The target is adenosylcobinamide-phosphate guanylyltransferase from Bacillales.

Target sequence: MQFVTGGAFQGKRQWVKSQIETYTWINGYEDELTFVQPLTSTVVLEGCEHLIRRFVQEEGAEAVFKWQEVVQFYEAWEREDDGRNVIFIGCEIGSGIVPIEAENRLWRDVVGWCYQHTAKKCTIVTTIWSGIAKQLK

Starting minibinder sequence: GDPELEALIAQVAPELAAGLVKDPDIHMRMQKAESRLNDVDDSDLPKGSPEYLRKLAERAAELKAVIREFLALVEKLRQ

Predicted starting complex, target first:
């Protein structure tokens, strides 16, 4: 699995599309997740931070376990066939400043925990800055 | 292109990196608006068709509005 991260307007979607040809694209900003068997060998999950925010709104801090189930589903799917590839795209959420509202603090903390878990499970971690990819591992 | 949008993106990008605006809601709205704009080019619509151009302009306007709101918050916080 690969985890692609970076700030807004850094060209994450465009970079990922340039690396792949045939894919299933799950748009986390518009769609609800379903655990339906993917029809292509490459699956992209965009908008990880938005999906995690929905889980936080539903489950609070327990959202981290719900996100870990998502990662585990795609990890298991990828492991079943050597030709399979999963790519997570998550936008960086402002670092270094703690939000005042408790709900916004909880969401930031949960996204951070989820991103740490995702990065540990992925064999490749890439950050995109101004259209330039930097592999972190 | 859209030169106004390009100028707004150039203005907001360093402010996103600076982290002065802490409200995650406007950050999420901006990410969603960017994604919605990118979806027009990923659609089956013929590029240059009337529907393509209308959706492109509509989605660009949505993104510009969020960026302007973000920049207004930056200006207010720096006063």
């Amino acid at each position: 699995m690969q985890f692609v991260t970076g700030g807004a307007f850094q060209g994450k979607r465009q970079w990922v599309k340039s690396q792949i040809e045939t894919y299933t694209w799950i748009n986390g900003y518009e769609d609800e997740l379903t655990f339906v068997q993917p029809l292509t060998s490459t699956v992209v999950l965009e908008g990880c931070e938005h999906l995690i925010r929905r889980f936080v709104q539903e489950e609070g801090a327990e959202a981290v376990f719900k996100w870990q189930e998502v990662v585990q589903f795609y990890e298991a799917w990828e492991r079943e066939d050597d030709g399979r590839n999963v790519i997570f795209i998550g936008c960086e959420i402002g670092s270094g400043i703690v939000p005042i509202e408790a709900e916004n603090r909880l969401w930031r903390d949960v996204v951070g925990w989820c991103y740490q878990h995702t990065a540990k499970k992925c064999t490749i971690v890439t950050t995109i800055w101004s259209g330039i990819a930097k592999q972190l591992k | 292109g859209d030169p106004e949008l390009e100028a707004l993106i150039a203005q907001v990008a360093p402010e996103l990196a600076a982290g002065l605006v802490k409200d995650p809601d406007i950050h999420m709205r901006m990410q969603k608006a960017e994604s919605r704009l990118n979806d027009v080019d990923d659609s089956d619509l013929p590029k240059g068709s009337p529907e393509y151009l209308r959706k492109l302009a509509e989605r660009a306007a949505e993104l510009k509005a969020v960026i302007r709101e973000f920049l207004a918050l930056v200006e207010k916080l720096r006063q």

All structures and binding effects described here are computed predictions, and none has been measured.

## Design 1: position 31

We begin with p.Gln31Ala in the binder, and the predicted outcome is a large improvement in binding. On helix 2, Gln31 lies against target Ala8, Tyr29 and Cys91. Alanine keeps only Cys91, while binder Lys22 picks up target Gly96. Presumably the site is too cramped for a long polar side chain, and a methyl group lets the helix settle. This becomes the parent sequence.

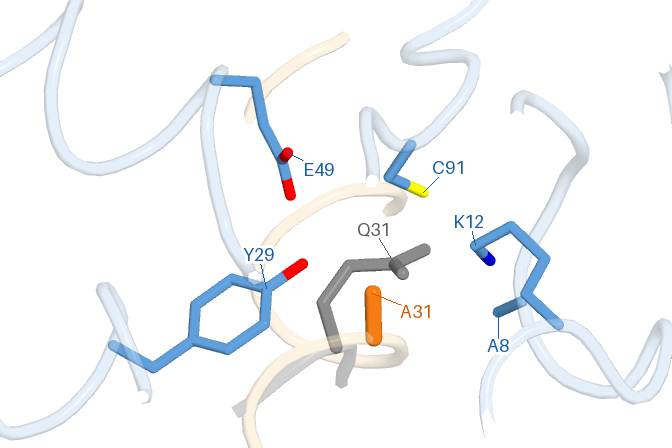
The p.Gln31Ala site, with the old side chain gray, the new one orange and target residues, including Ala8, Tyr29 and Cys91, blue. The close-ups each come from a single predicted structure, whose polar contacts are dashed; the description keeps to bonds found in a majority of the models.

## Design 2: position 27

For the p.His27Glu variant, predicted affinity declines. The histidine on helix 2 rests against target Ile93, whereas glutamate only grazes target Ala8, Glu92, Ile93 and Gly94. The likely cost is trading a ring that covers a hydrophobic side chain for a carboxylate near another acid. His27 stays.

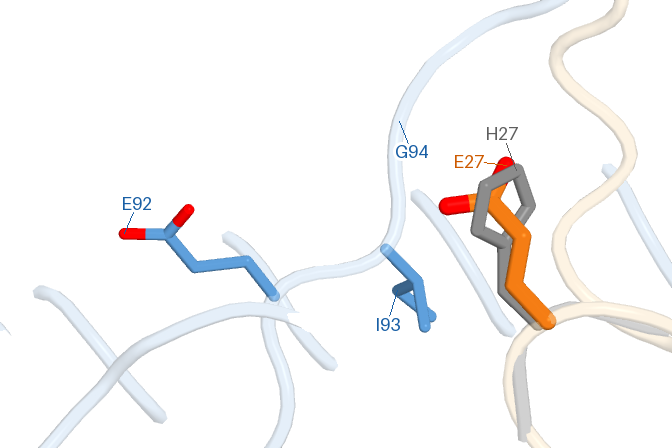
Edit p.His27Glu beside target Glu92, Ile93 and Gly94.

## Design 3: position 38

Following p.Asn38Val, the modelled complex shows impaired binding. Either side chain leans on target Arg13 from helix 2, so the contacts don't explain the loss. Valine's β-branched shape may sit poorly at this point in the helix. The parent sequence keeps Asn38.

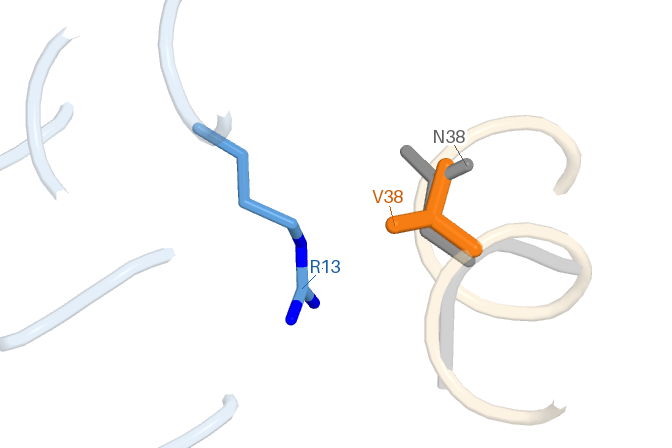
Edit p.Asn38Val next to target Arg13.

## Design 4: position 16

With p.Leu16Val, the binder is predicted to hold more tightly than the parent sequence. Leucine on helix 1 touches target Phe9, while valine meets Gly7 instead. Binder Ala13 gains a backbone hydrogen bond to target Gln10, and binder Ala17 gains one to target Trp129 while also packing there. Binder Lys22 loses target Gly96. The shorter side chain seems to let helix 1 approach closely enough to use its backbone. The edit is carried forward.

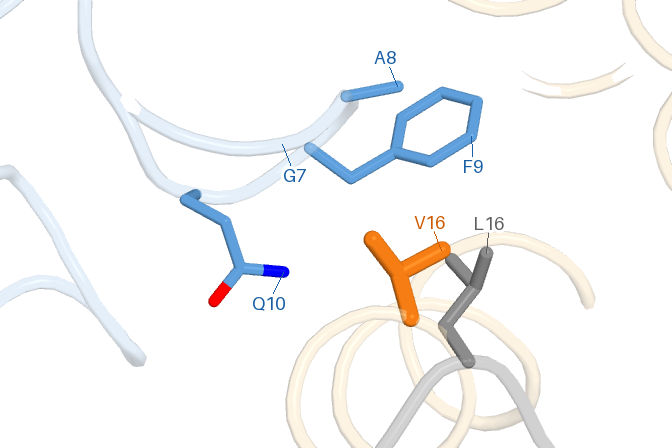
Edit p.Leu16Val with target Gly7, Ala8, Phe9 and Gln10.

## Design 5: position 24

After p.Pro24Ser, the computed interface is about as stable as before. Proline on helix 2 sits against target Ile93 and Trp107. Serine keeps these neighbors and adds a hydrogen bond to the Ile93 backbone, which perhaps only repays the cost of taking its hydroxyl out of water. Pro24 is retained.

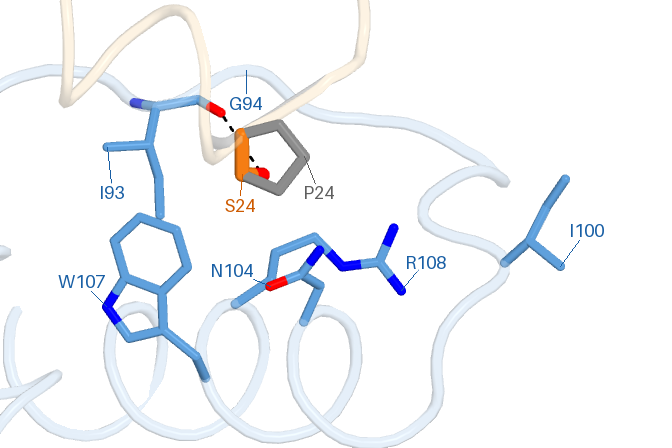
Edit p.Pro24Ser among target residues including Ile93 and Trp107.

## Design 6: position 24

The p.Pro24Trp edit leaves predicted affinity diminished versus the parent sequence. Tryptophan still touches target Ile93 and Trp107 and extends to Arg108 and Val111, and binder Val16 gains target Gln10. More contact need not mean a better fit: since proline and serine both suit this spot, the indole is probably too bulky. The edit is dropped.

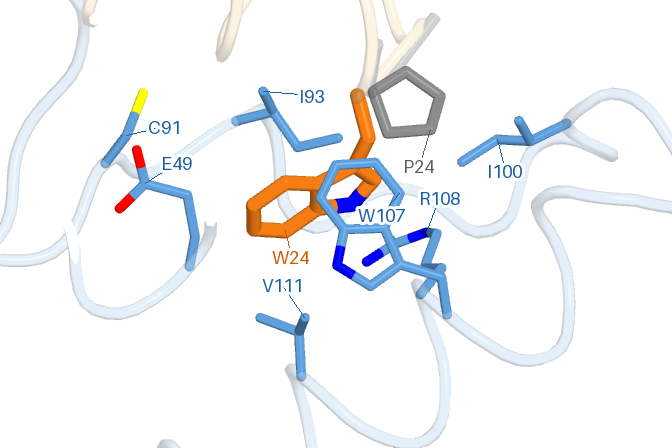
Edit p.Pro24Trp among target residues including Ile93, Trp107, Arg108 and Val111.

## Design 7: position 25

The binder next takes p.Asp25Glu, with essentially no change in predicted binding. Asp25 on helix 2 forms a salt bridge with target Arg53. Glutamate preserves it, lies along the arginine and hydrogen-bonds to target Asn104. Ordering a longer side chain may offset those gains. Asp25 stays.

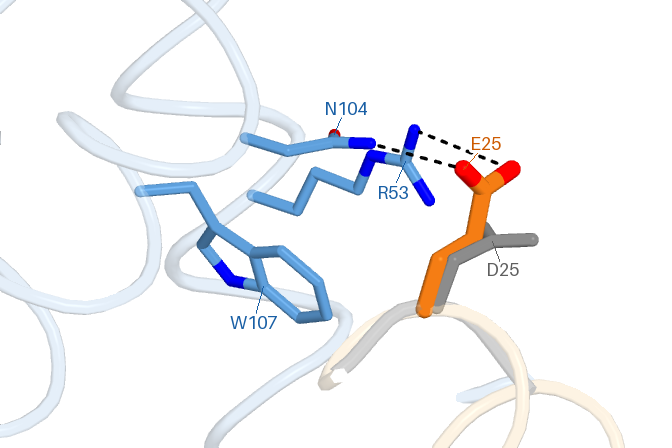
Edit p.Asp25Glu with target Arg53, Asn104 and Trp107.

## Design 8: position 36

For the p.Arg36Asp variant, computed affinity falls. Arg36 reaches from helix 2 to lie against target Glu30 in a salt bridge. Aspartate finds no lasting partner, and binder Asp39 now sits close to the like charge of Glu30. Replacing an attraction with a cluster of acids is the probable penalty, and Arg36 is kept.

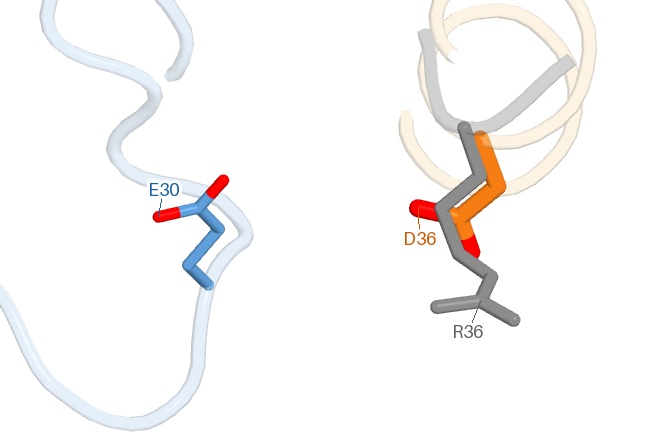
Edit p.Arg36Asp beside target Glu30.

## Design 9: positions 12 and 63

Following p.Val12Ala/p.Leu63Val, the complex shows improved binding in the prediction. These positions, on helices 1 and 3, touch target Phe9 both before and after. Binder Ala13 now joins them at the ring, while binder Met30 loses target Ala8. Smaller side chains may seat Phe9 better, though neither edit can be credited alone. Both enter the parent sequence.

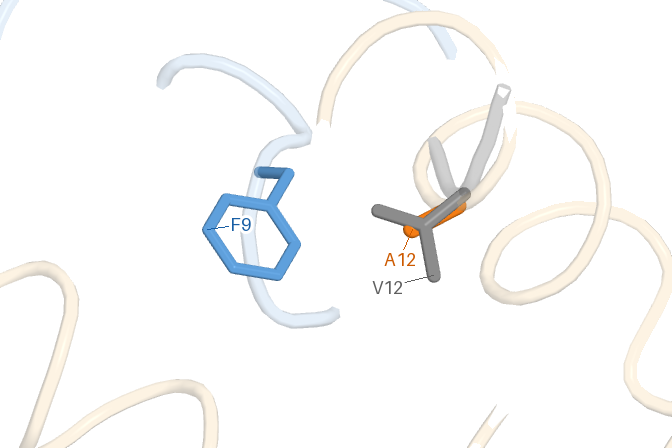
Edit p.Val12Ala next to target Phe9.

## Design 10: position 25

With p.Asp25Gln, expected binding is on par with the parent sequence. The salt bridge to target Arg53 gives way to a hydrogen bond with target Asn104. Aspartate, glutamate and glutamine fare alike, which suggests that a polar side chain here can do without the charge. The edit is not adopted.

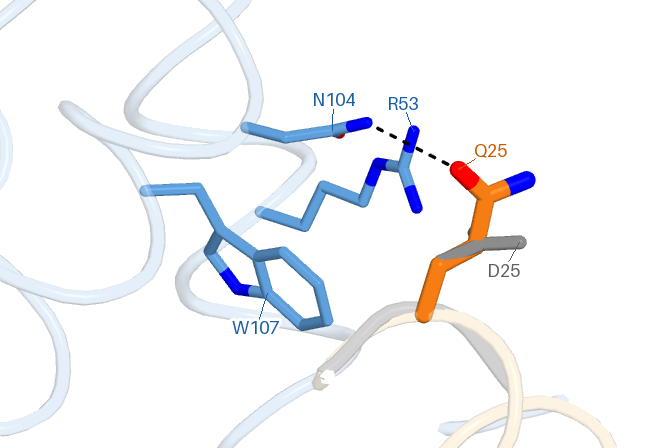
Edit p.Asp25Gln with target Arg53, Asn104 and Trp107.

## Design 11: position 17

The modelled interface after p.Ala17Val is plausibly as stable as before. Alanine on helix 1 has packing and a backbone hydrogen bond with target Trp129, whereas valine merely brushes target Gln10 and Ser130. Binder Ala13 also loses target Phe9, and binder Pro24 loses target Pro99. Why these losses cost so little is unclear from the contacts. Ala17 remains.

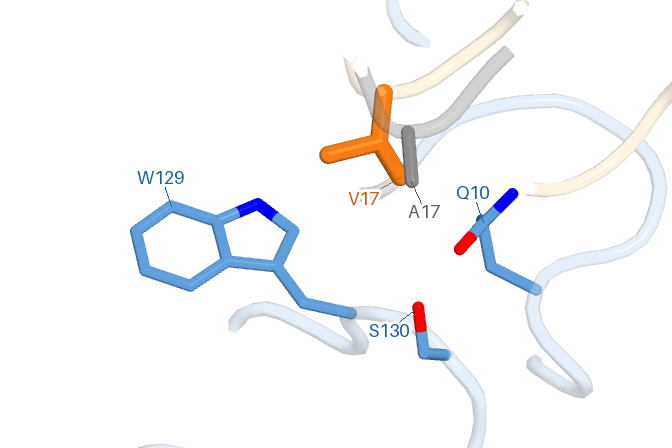
Edit p.Ala17Val near target Gln10, Trp129 and Ser130.

## Design 12: positions 16 and 42

The pair p.Val16His/p.Asp42His leaves predicted affinity far below that of the parent sequence. At position 16, histidine keeps target Gly7 but gives up Gln10. On helix 2, Asp42's salt bridges with target Arg13 and Lys17 are replaced by a hydrogen bond to Lys17. Binder Ala12 loses target Phe9, and binder Ala17 its hydrogen bond to target Trp129. Elsewhere, binder Lys22 gains target Val98, and binder Pro24 exchanges target Pro99 for Ile100 and Asn104.

Crowding at helix 1, lost charge pairing or both could be responsible, since the edits come together. Neither is kept.

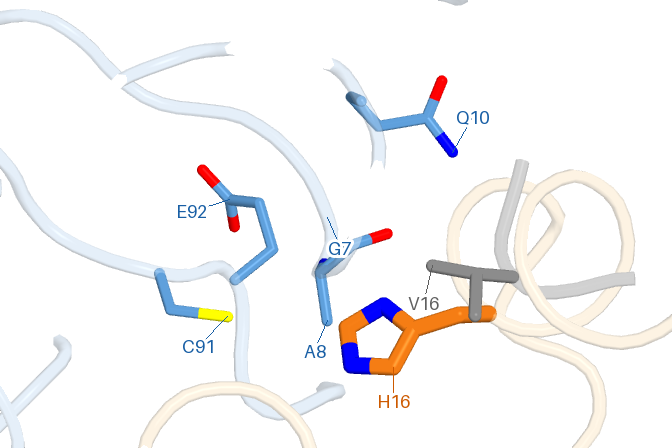
Edit p.Val16His among target residues including Gly7, Ala8 and Gln10.

## Design 13: position 38

The next edit is p.Asn38Met, and predicted binding is about the same. Methionine keeps asparagine's contact with target Arg13 and adds Gln14, while binder Pro24 shifts from target Pro99 to Ile100. A nonpolar residue is thus tolerated, which points to shape as valine's likely problem here. Asn38 stays.

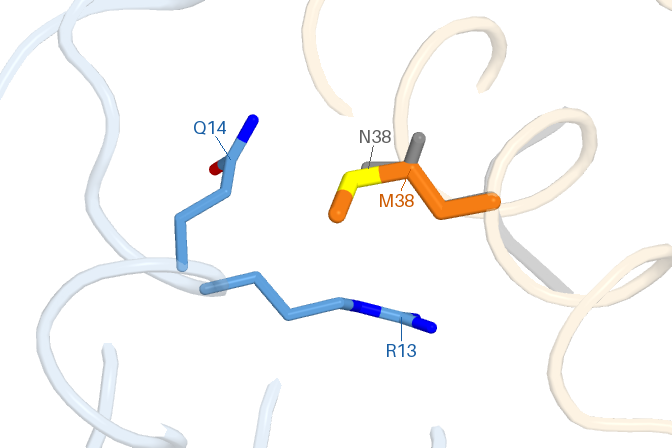
Edit p.Asn38Met beside target Arg13 and Gln14.

## Design 14: position 36

For the p.Arg36His variant, predicted affinity holds steady. The salt bridge to target Glu30 disappears, and histidine only skims target Asn27, Tyr29 and Glu30. Binder Asp39 again lies near Glu30. Neither that proximity nor the missing bridge therefore seems enough to explain the aspartate result, leaving the added negative charge as the likelier cause. The parent sequence retains Arg36.

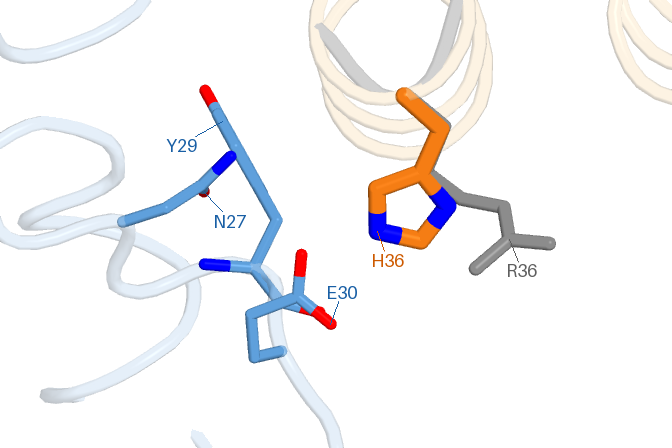
Edit p.Arg36His with target Asn27, Tyr29 and Glu30.

## Design 15: position 9

With p.Ile9Trp, the binder is expected to hold about as tightly as the parent sequence. Both residues contact target Phe9 from helix 1. Binder Ala13 loses that ring, and binder Pro24 moves from target Pro99 to Ile100. There appears to be room for bulk here but no reward for it, and Ile9 stays.

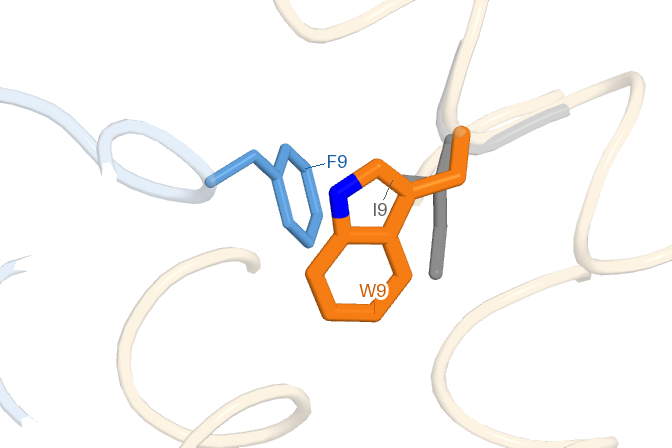
Edit p.Ile9Trp next to target Phe9.

## Design 16: position 67

After p.Ile67Val, the predicted interface is about as stable as before. Valine on helix 3 reaches target Phe9 as isoleucine does, so the extra carbon seems dispensable. Binder Lys22 gains target Val98, and binder Pro24 trades target Pro99 for Ile100. The edit is not carried forward.

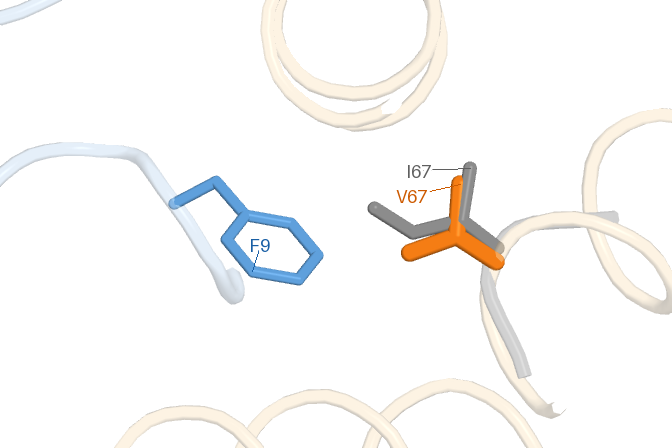
Edit p.Ile67Val beside target Phe9.

## The resulting binder

The best overall is design 9, which carries p.Val12Ala/p.Leu16Val/p.Gln31Ala/p.Leu63Val. It is predicted to bind far better than the starting sequence, and its interface is modelled with confidence.

Final sequence: GDPELEALIAQAAPEVAAGLVKDPDIHMRMAKAESRLNDVDDSDLPKGSPEYLRKLAERAAEVKAVIREFLALVEKLRQ

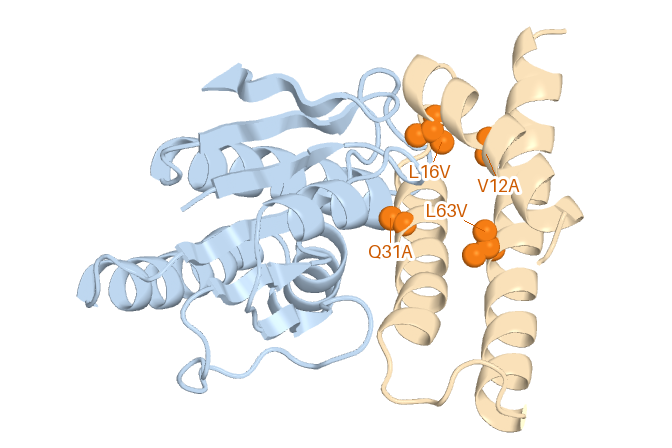
The whole final complex, with the target pale blue, the binder pale orange and side chains that differ from the start as orange spheres.

## What the target wants

The predictions favor a nonpolar cradle for target Phe9, built from binder Ile9, Ala12, Ala13, Met30, Val63 and Ile67, with Glu34 hydrogen-bonding to the Phe9 backbone. They also favor compact side chains at several contact positions: alanine at 31, valine at 16, and alanine at 12 together with valine at 63.

On helix 2, the models prefer a small residue at 24, and histidine over glutamate at 27, both against target Ile93. Binder Met28 lies against target Glu49, His50, Arg53 and Trp107, and binder Ser35 hydrogen-bonds to target Arg13, Asn27 and Glu46, though neither position is varied. Binder Asp39 pairs with target Arg13, and Asp42 with Arg13 and Lys17, so acids look appropriate there, although no edit isolates their contribution. Binder positions 9, 17, 25 and 67 tolerate the replacements tried.

The predictions argue against an acid at binder position 27 or 36, tryptophan at 24, glutamine at 31, valine at 38, and histidines placed together at 16 and 42.